# Design review: a nanobody against a bacterial toxin domain

The surface covered by this nanobody consisted mostly of loops, edged by short stretches of strand, and mixed proline, glycine and tyrosine with charged side chains. It belonged to a bacterial polymorphic toxin type 50 domain-containing protein, of which the sequence may be just one domain.

Target sequence: STTVHEGRQGKHIPGHNNYLPGRSIFNGTVKDAQALIDKFTGKGRKISDDKERVDFGKVIGKFHDRDTGKYYDTTVGIIHYSKDGTHIVPQKPNNWEDIK

Starting nanobody: QVQLVESGGGVVQTGDSLMLSCTVSGHIFGLNVMGWFRQTPRKQREFVAAIWVKSGTTIYGNSVKGRFTVSRDNAKNMVYLRMNSLKPEDTAVYFCAVEGLVETSGGGLVDKYYWGQGTQVTVSS

All structures and outcomes here were computed, by predicting each complex and assessing its interface, and none was measured. Numbering runs sequentially along each chain rather than following an antibody scheme. Each mutant was made from the running best and compared with it.

## 1. G100->S

Binder G100, in CDR3, only grazed target R66. With serine there, the mutant ranked worse. It had no reliable pose; perhaps the loop needed glycine's flexibility or small size.

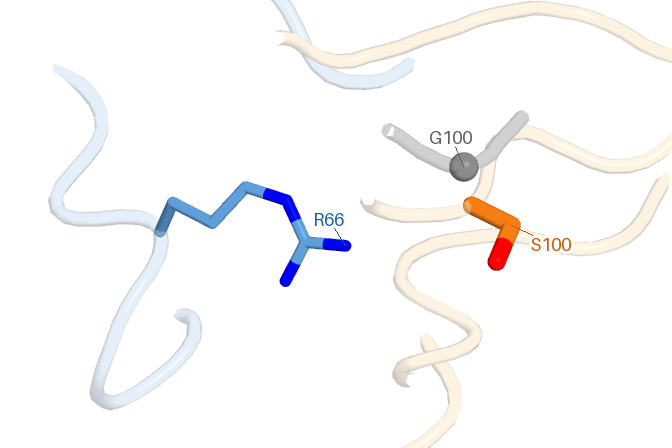
G100->S near target R66, with the old side chain in gray, the new in orange and the target in blue. Here and below, any dashes link polar atoms that lie close in one sampled model; only those that persist from model to model count as bonds in the text.

## 2. G30->N

In CDR1, binder G30 hydrogen-bonded to target R66 through its backbone. The asparagine mutant ranked about level and was not kept. The bond persisted, as suits a contact that needs no particular side chain.

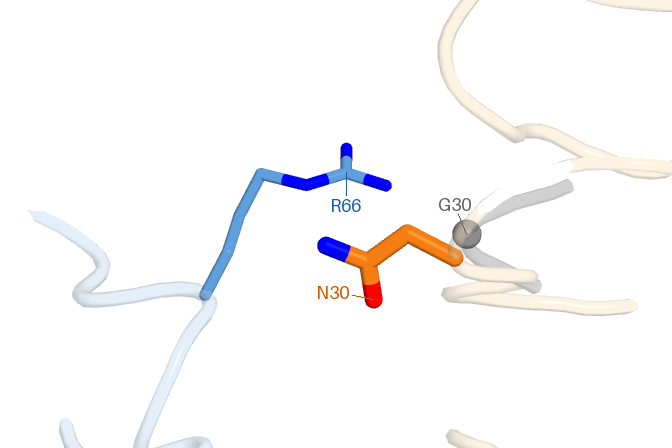
G30->N beside target R66.

## 3. L101->H

Histidine replaced binder L101, a CDR3 residue lying against target R66. This mutant scored below the running best. Its placement was uncertain, but leucine plausibly suited arginine's aliphatic stem better than a polar ring did.

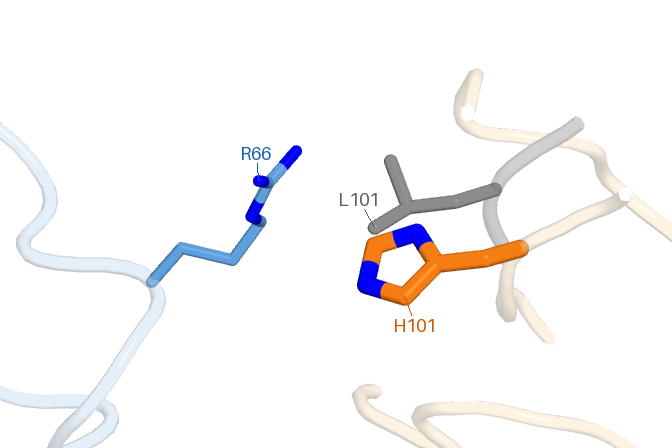
L101->H beside target R66.

## 4. I59->F

Binder I59, in CDR2, rested on target P14 and Y19. Phenylalanine made binding less likely, by the model. No dependable pose emerged, and the rigid ring may have been too bulky for this spot.

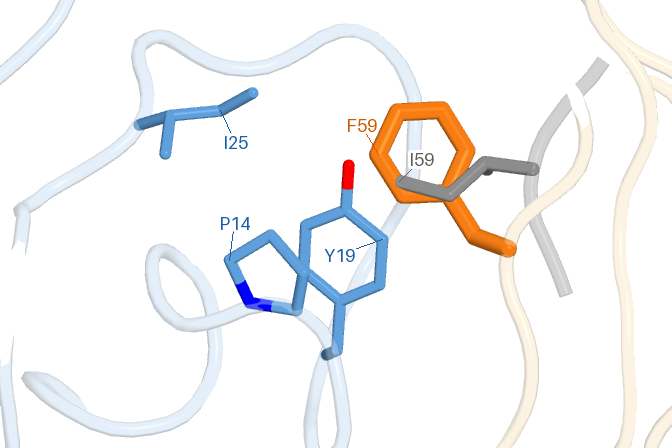
I59->F with target P14, Y19 and I25.

## 5. E99->N

Binder E99, in CDR3, formed salt bridges with target R23 and R66. The asparagine mutant ranked better and became the running best. N99 hydrogen-bonded to R66 alone. Losing salt bridges does not itself explain a gain, though a shorter, neutral group may have been easier to bury.

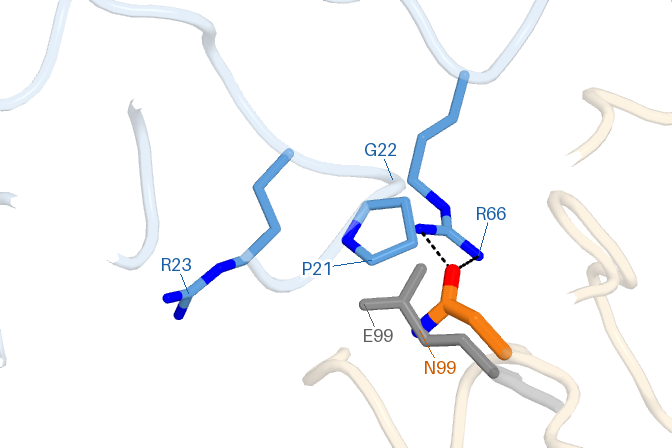
E99->N with target P21, G22, R23 and R66.

## 6. V33->D

Aspartate took the place of binder V33, which sat against target P21 from CDR1. The mutant scored far below the running best. The complex could not be modelled with confidence, probably because a charge against proline's nonpolar ring loses water without gaining a partner.

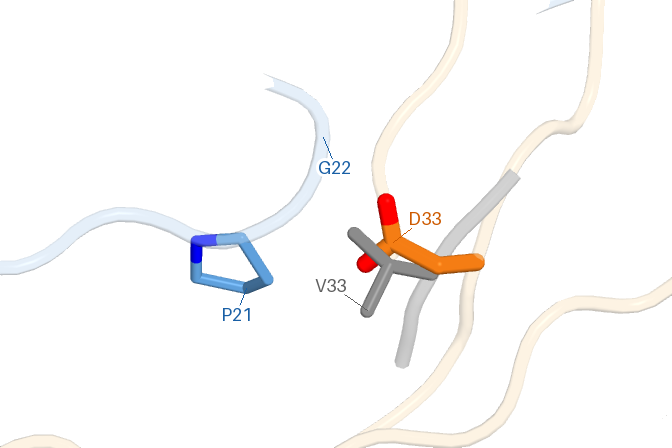
V33->D with target P21 and G22.

## 7. D111->A

Binder D111, in CDR3, leaned on target R23 and made a salt bridge with R66. Cutting it back to alanine left a mutant that ranked far worse. No trustworthy pose remained, suggesting that the carboxylate helped anchor the binder at these arginines.

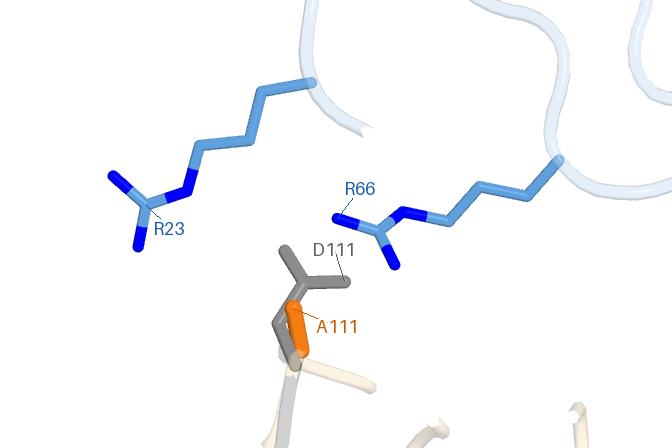
D111->A with target R23 and R66.

## 8. N32->A

From CDR1, binder N32 hydrogen-bonded to the backbone of target G22 and touched R66. By the model, the alanine mutant was much less likely to bind. Its position was unresolved; a methyl group presumably could not replace the amide's link to the target loop.

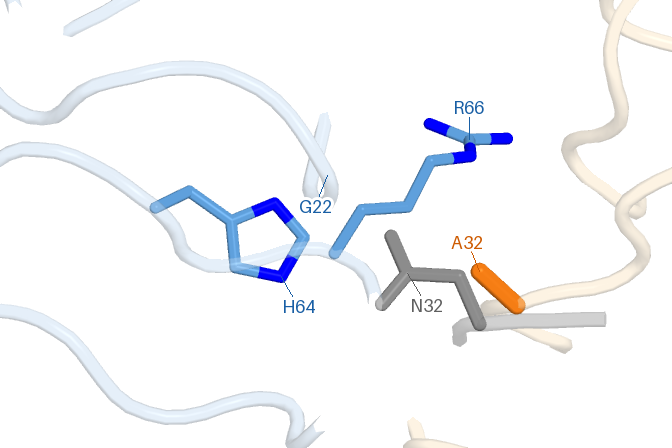
N32->A with target G22, H64 and R66.

## 9. A50->Y

Binder A50, in CDR2, met target P21. Tyrosine here ranked far worse. The prediction gave no firm pose, and the large ring likely filled space that the proline needed.

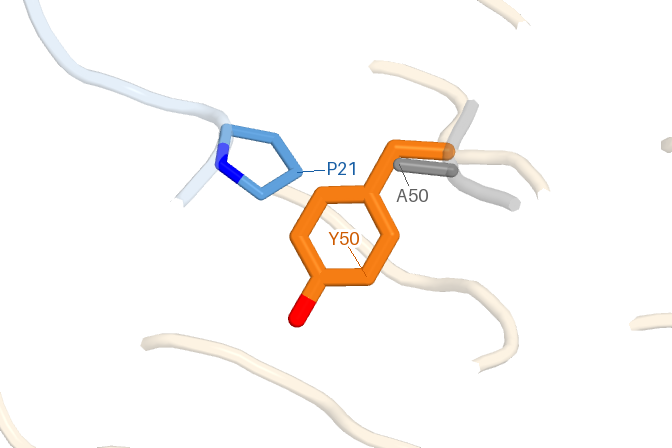
A50->Y beside target P21.

## 10. N99->S

Serine replaced binder N99, which hydrogen-bonded to target R66. The mutant fell far below the running best in score and lacked a credible pose. Serine may have been too short to reach R66, which both glutamate and asparagine had contacted.

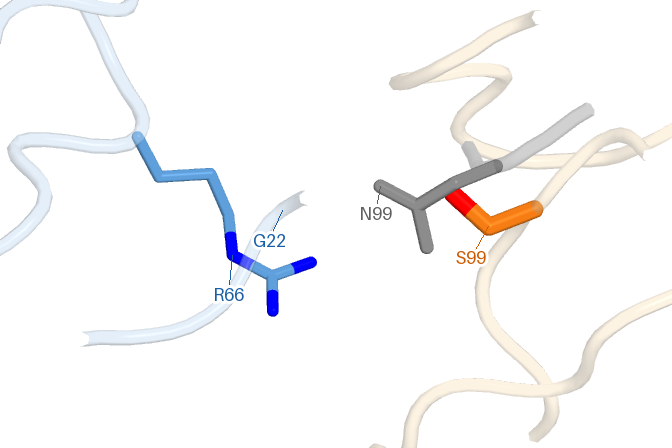
N99->S with target G22 and R66.

## 11. W52->I

Binder W52, in CDR2, spanned target P21, G22, H64 and Y71, and hydrogen-bonded to Y71. The isoleucine mutant scored above the running best and replaced it, carrying N99 forward.

I52 lay against target H64, G69 and Y71. Binder S55 now touched target G69 and hydrogen-bonded to its backbone, while binder K54 gained contact with target T68 and lost a hydrogen bond to the R66 backbone. The smaller hydrophobic side chain seemingly let CDR2 settle along the target's strand.

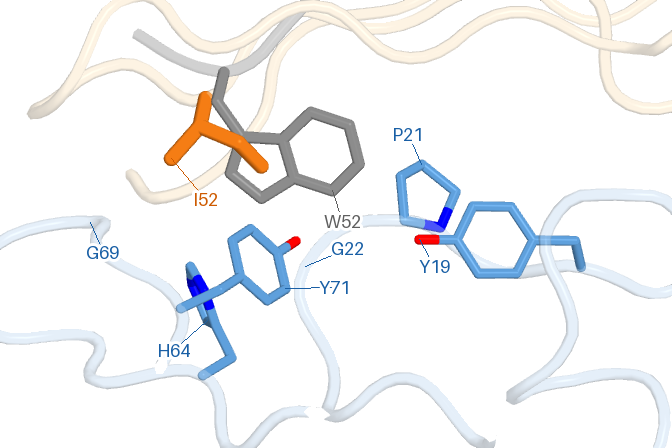
W52->I with target Y19, P21, G22, H64, G69 and Y71.

## 12. D111->F

Binder D111 by now formed salt bridges with both target R23 and R66. With phenylalanine, the design ranked worse. F111 still lay against R66, but the salt bridges were gone, as were binder G30's bond to R66 and binder N32's contacts with target G22 and R66. Together with the alanine result, this suggested that the position needed its charge.

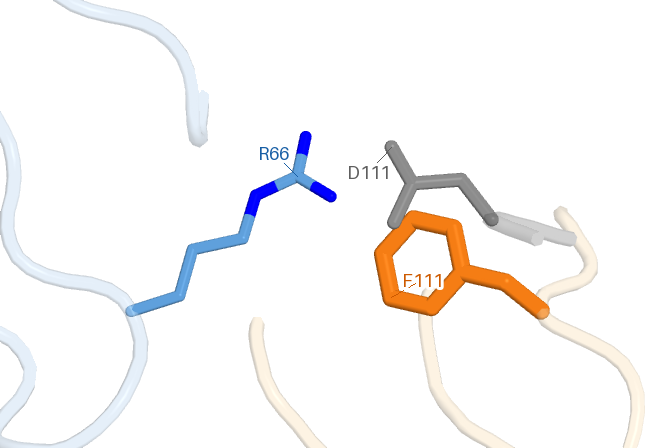
D111->F beside target R66, with the old binder laid onto the new pose.

## 13. K54->F

Binder K54, in CDR2, touched target D67 and T68 and hydrogen-bonded to the D67 backbone. The model rated the phenylalanine mutant less likely to bind. F54 touched both residues but lacked the hydrogen bond, a loss that a new backbone bond from binder G100 to target R66 apparently did not offset.

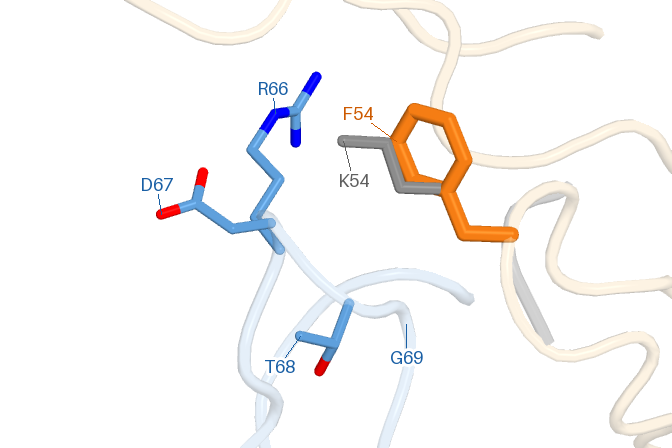
K54->F with target R66, D67, T68 and G69.

## 14. Y113->S

In CDR3, binder Y113 rested on target L20 and hydrogen-bonded to the P21 backbone. Serine scored far below it. S113 made no consistent contact with the target, probably because its hydroxyl lacked the ring that gave tyrosine both reach and packing surface.

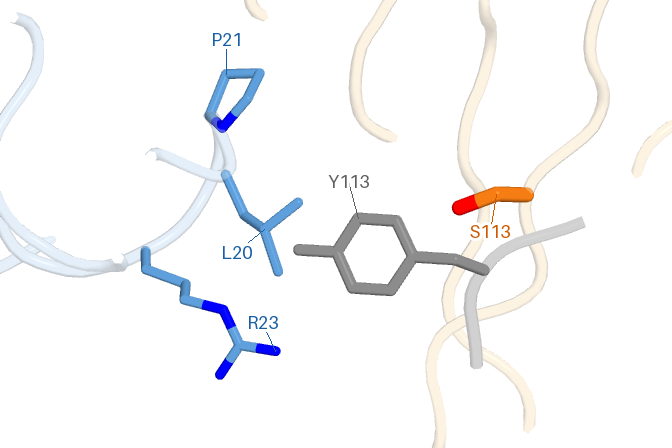
Y113->S with target L20, P21 and R23.

## 15. T57->Y

Binder T57, in CDR2, just brushed target G69. The tyrosine mutant was more likely to bind, by the model, and became the running best, retaining I52 and N99.

Y57 lay against target Y71, while binder V33 picked up target G22 and binder I59 reached target I25. The ring appeared to cover an aromatic surface beyond threonine's reach and to seat neighboring residues more closely.

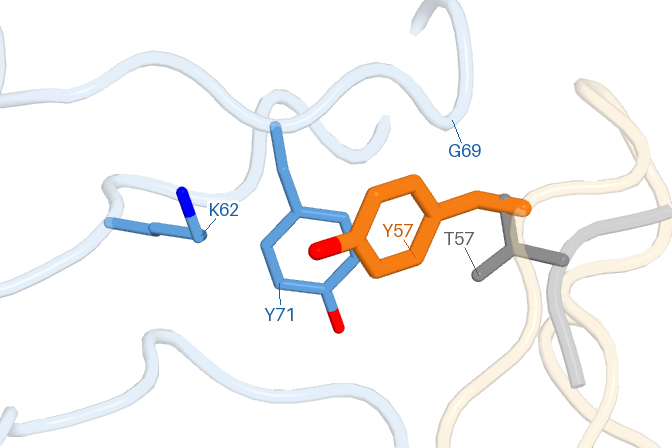
T57->Y with target K62, G69 and Y71.

## 16. K54->V

Valine replaced binder K54, which touched target T68 and hydrogen-bonded to the D67 backbone. The mutant ranked worse. V54 kept only the T68 contact, and binder I59 lost target I25. As with phenylalanine, a nonpolar side chain seemed a poor substitute for lysine beside the acidic D67.

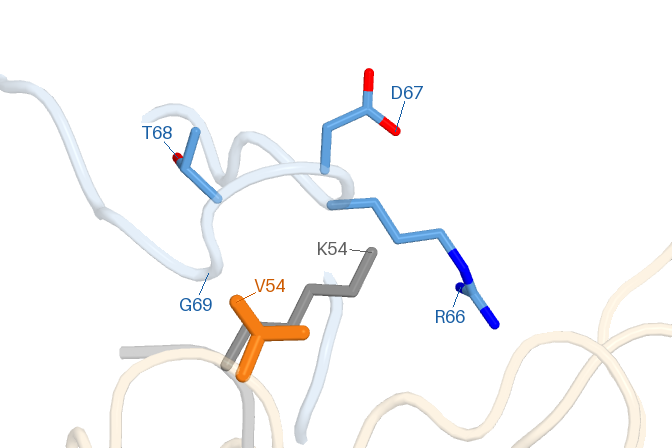
K54->V with target R66, D67, T68 and G69.

## 17. Y57->D

Binder Y57, resting on target Y71, was changed to aspartate. The model made this mutant much less likely to bind. D57 scarcely reached target G69. Binder N32 gained a hydrogen bond to target H64, but binder V33 lost target G22 and binder I59 lost target I25. A short, charged side chain presumably could not cover Y71.

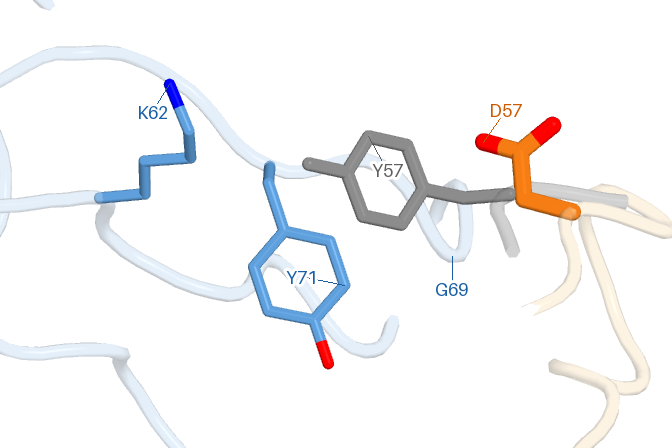
Y57->D with target K62, G69 and Y71.

## 18. Y57->L

Leucine was next to replace binder Y57 against target Y71, and it scored below the running best. L57 kept that contact, with the same gain and losses elsewhere as aspartate. Its milder setback suggested that nonpolar contact helped, while tyrosine's broad ring fitted better.

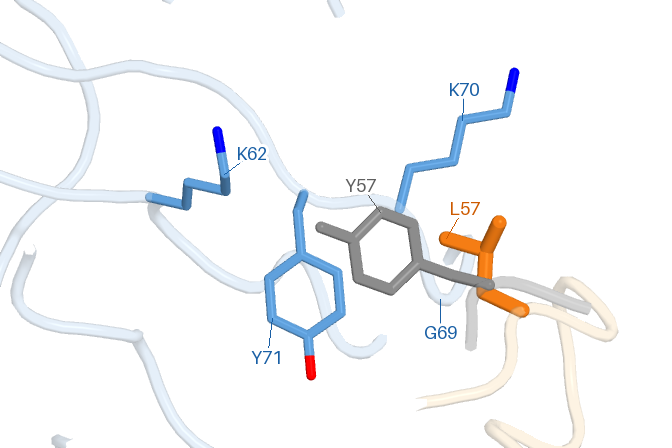
Y57->L with target K62, G69, K70 and Y71.

## 19. S55->Y

Binder S55, in CDR2, touched target G69 and K70 and hydrogen-bonded to the G69 backbone. The tyrosine mutant ranked far worse. Y55 touched both residues but lost the hydrogen bond, probably because only a short side chain could place its hydroxyl there. Contacts elsewhere shifted as in the Y57 mutants, so those shifts alone did not explain the size of the drop.

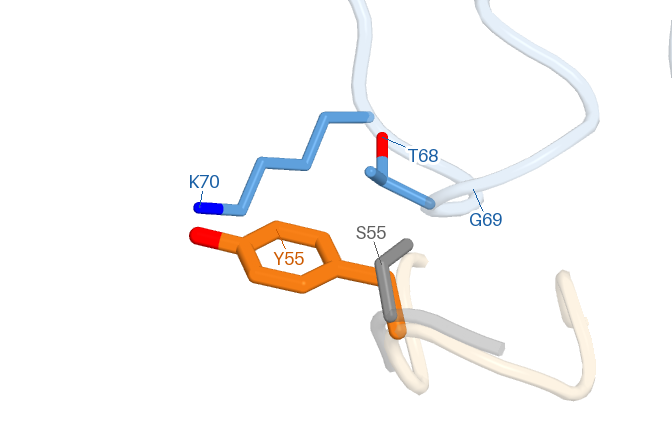
S55->Y with target T68, G69 and K70.

## The final design and what the target wants

The best design overall combined E99->N, W52->I and T57->Y. It ranked far better than the start, with a confidently predicted interface.

Final nanobody: QVQLVESGGGVVQTGDSLMLSCTVSGHIFGLNVMGWFRQTPRKQREFVAAIIVKSGYTIYGNSVKGRFTVSRDNAKNMVYLRMNSLKPEDTAVYFCAVNGLVETSGGGLVDKYYWGQGTQVTVSS

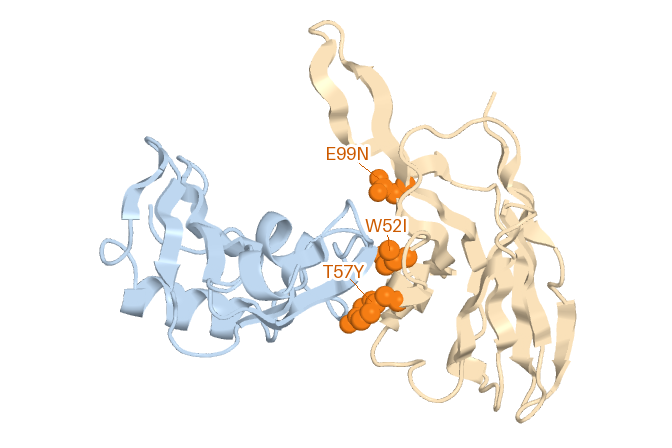
The final complex, with the target in pale blue, the binder in pale orange and the side chains that differ from the start as orange spheres.

Around target L20, P21 and G22, the predictions favored compact nonpolar side chains at binder V33 and A50, an amide at N32, and the reach of Y113. Binder framework residues F37 and F47 also covered P21 but were never varied.

At target R23 and R66, they favored an acid at binder 111 and neutral asparagine at 99, with glycine at 100 and leucine at 101.

Along target D67 to Y71, they favored lysine at binder 54 and serine at 55 for backbone hydrogen bonds. Target Y71 was best covered by tyrosine at binder 57, flanked by isoleucines at 52 and 59.

The predictions argued against aspartate facing target P21 or Y71, against trimming binder 32, 99, 111 or 113 to alanine or serine as tried here, and against large rings at binder 50, 52, 54, 55, 59 or 111. Added aromatic bulk was favored only at binder 57, where it reached the ring of target Y71.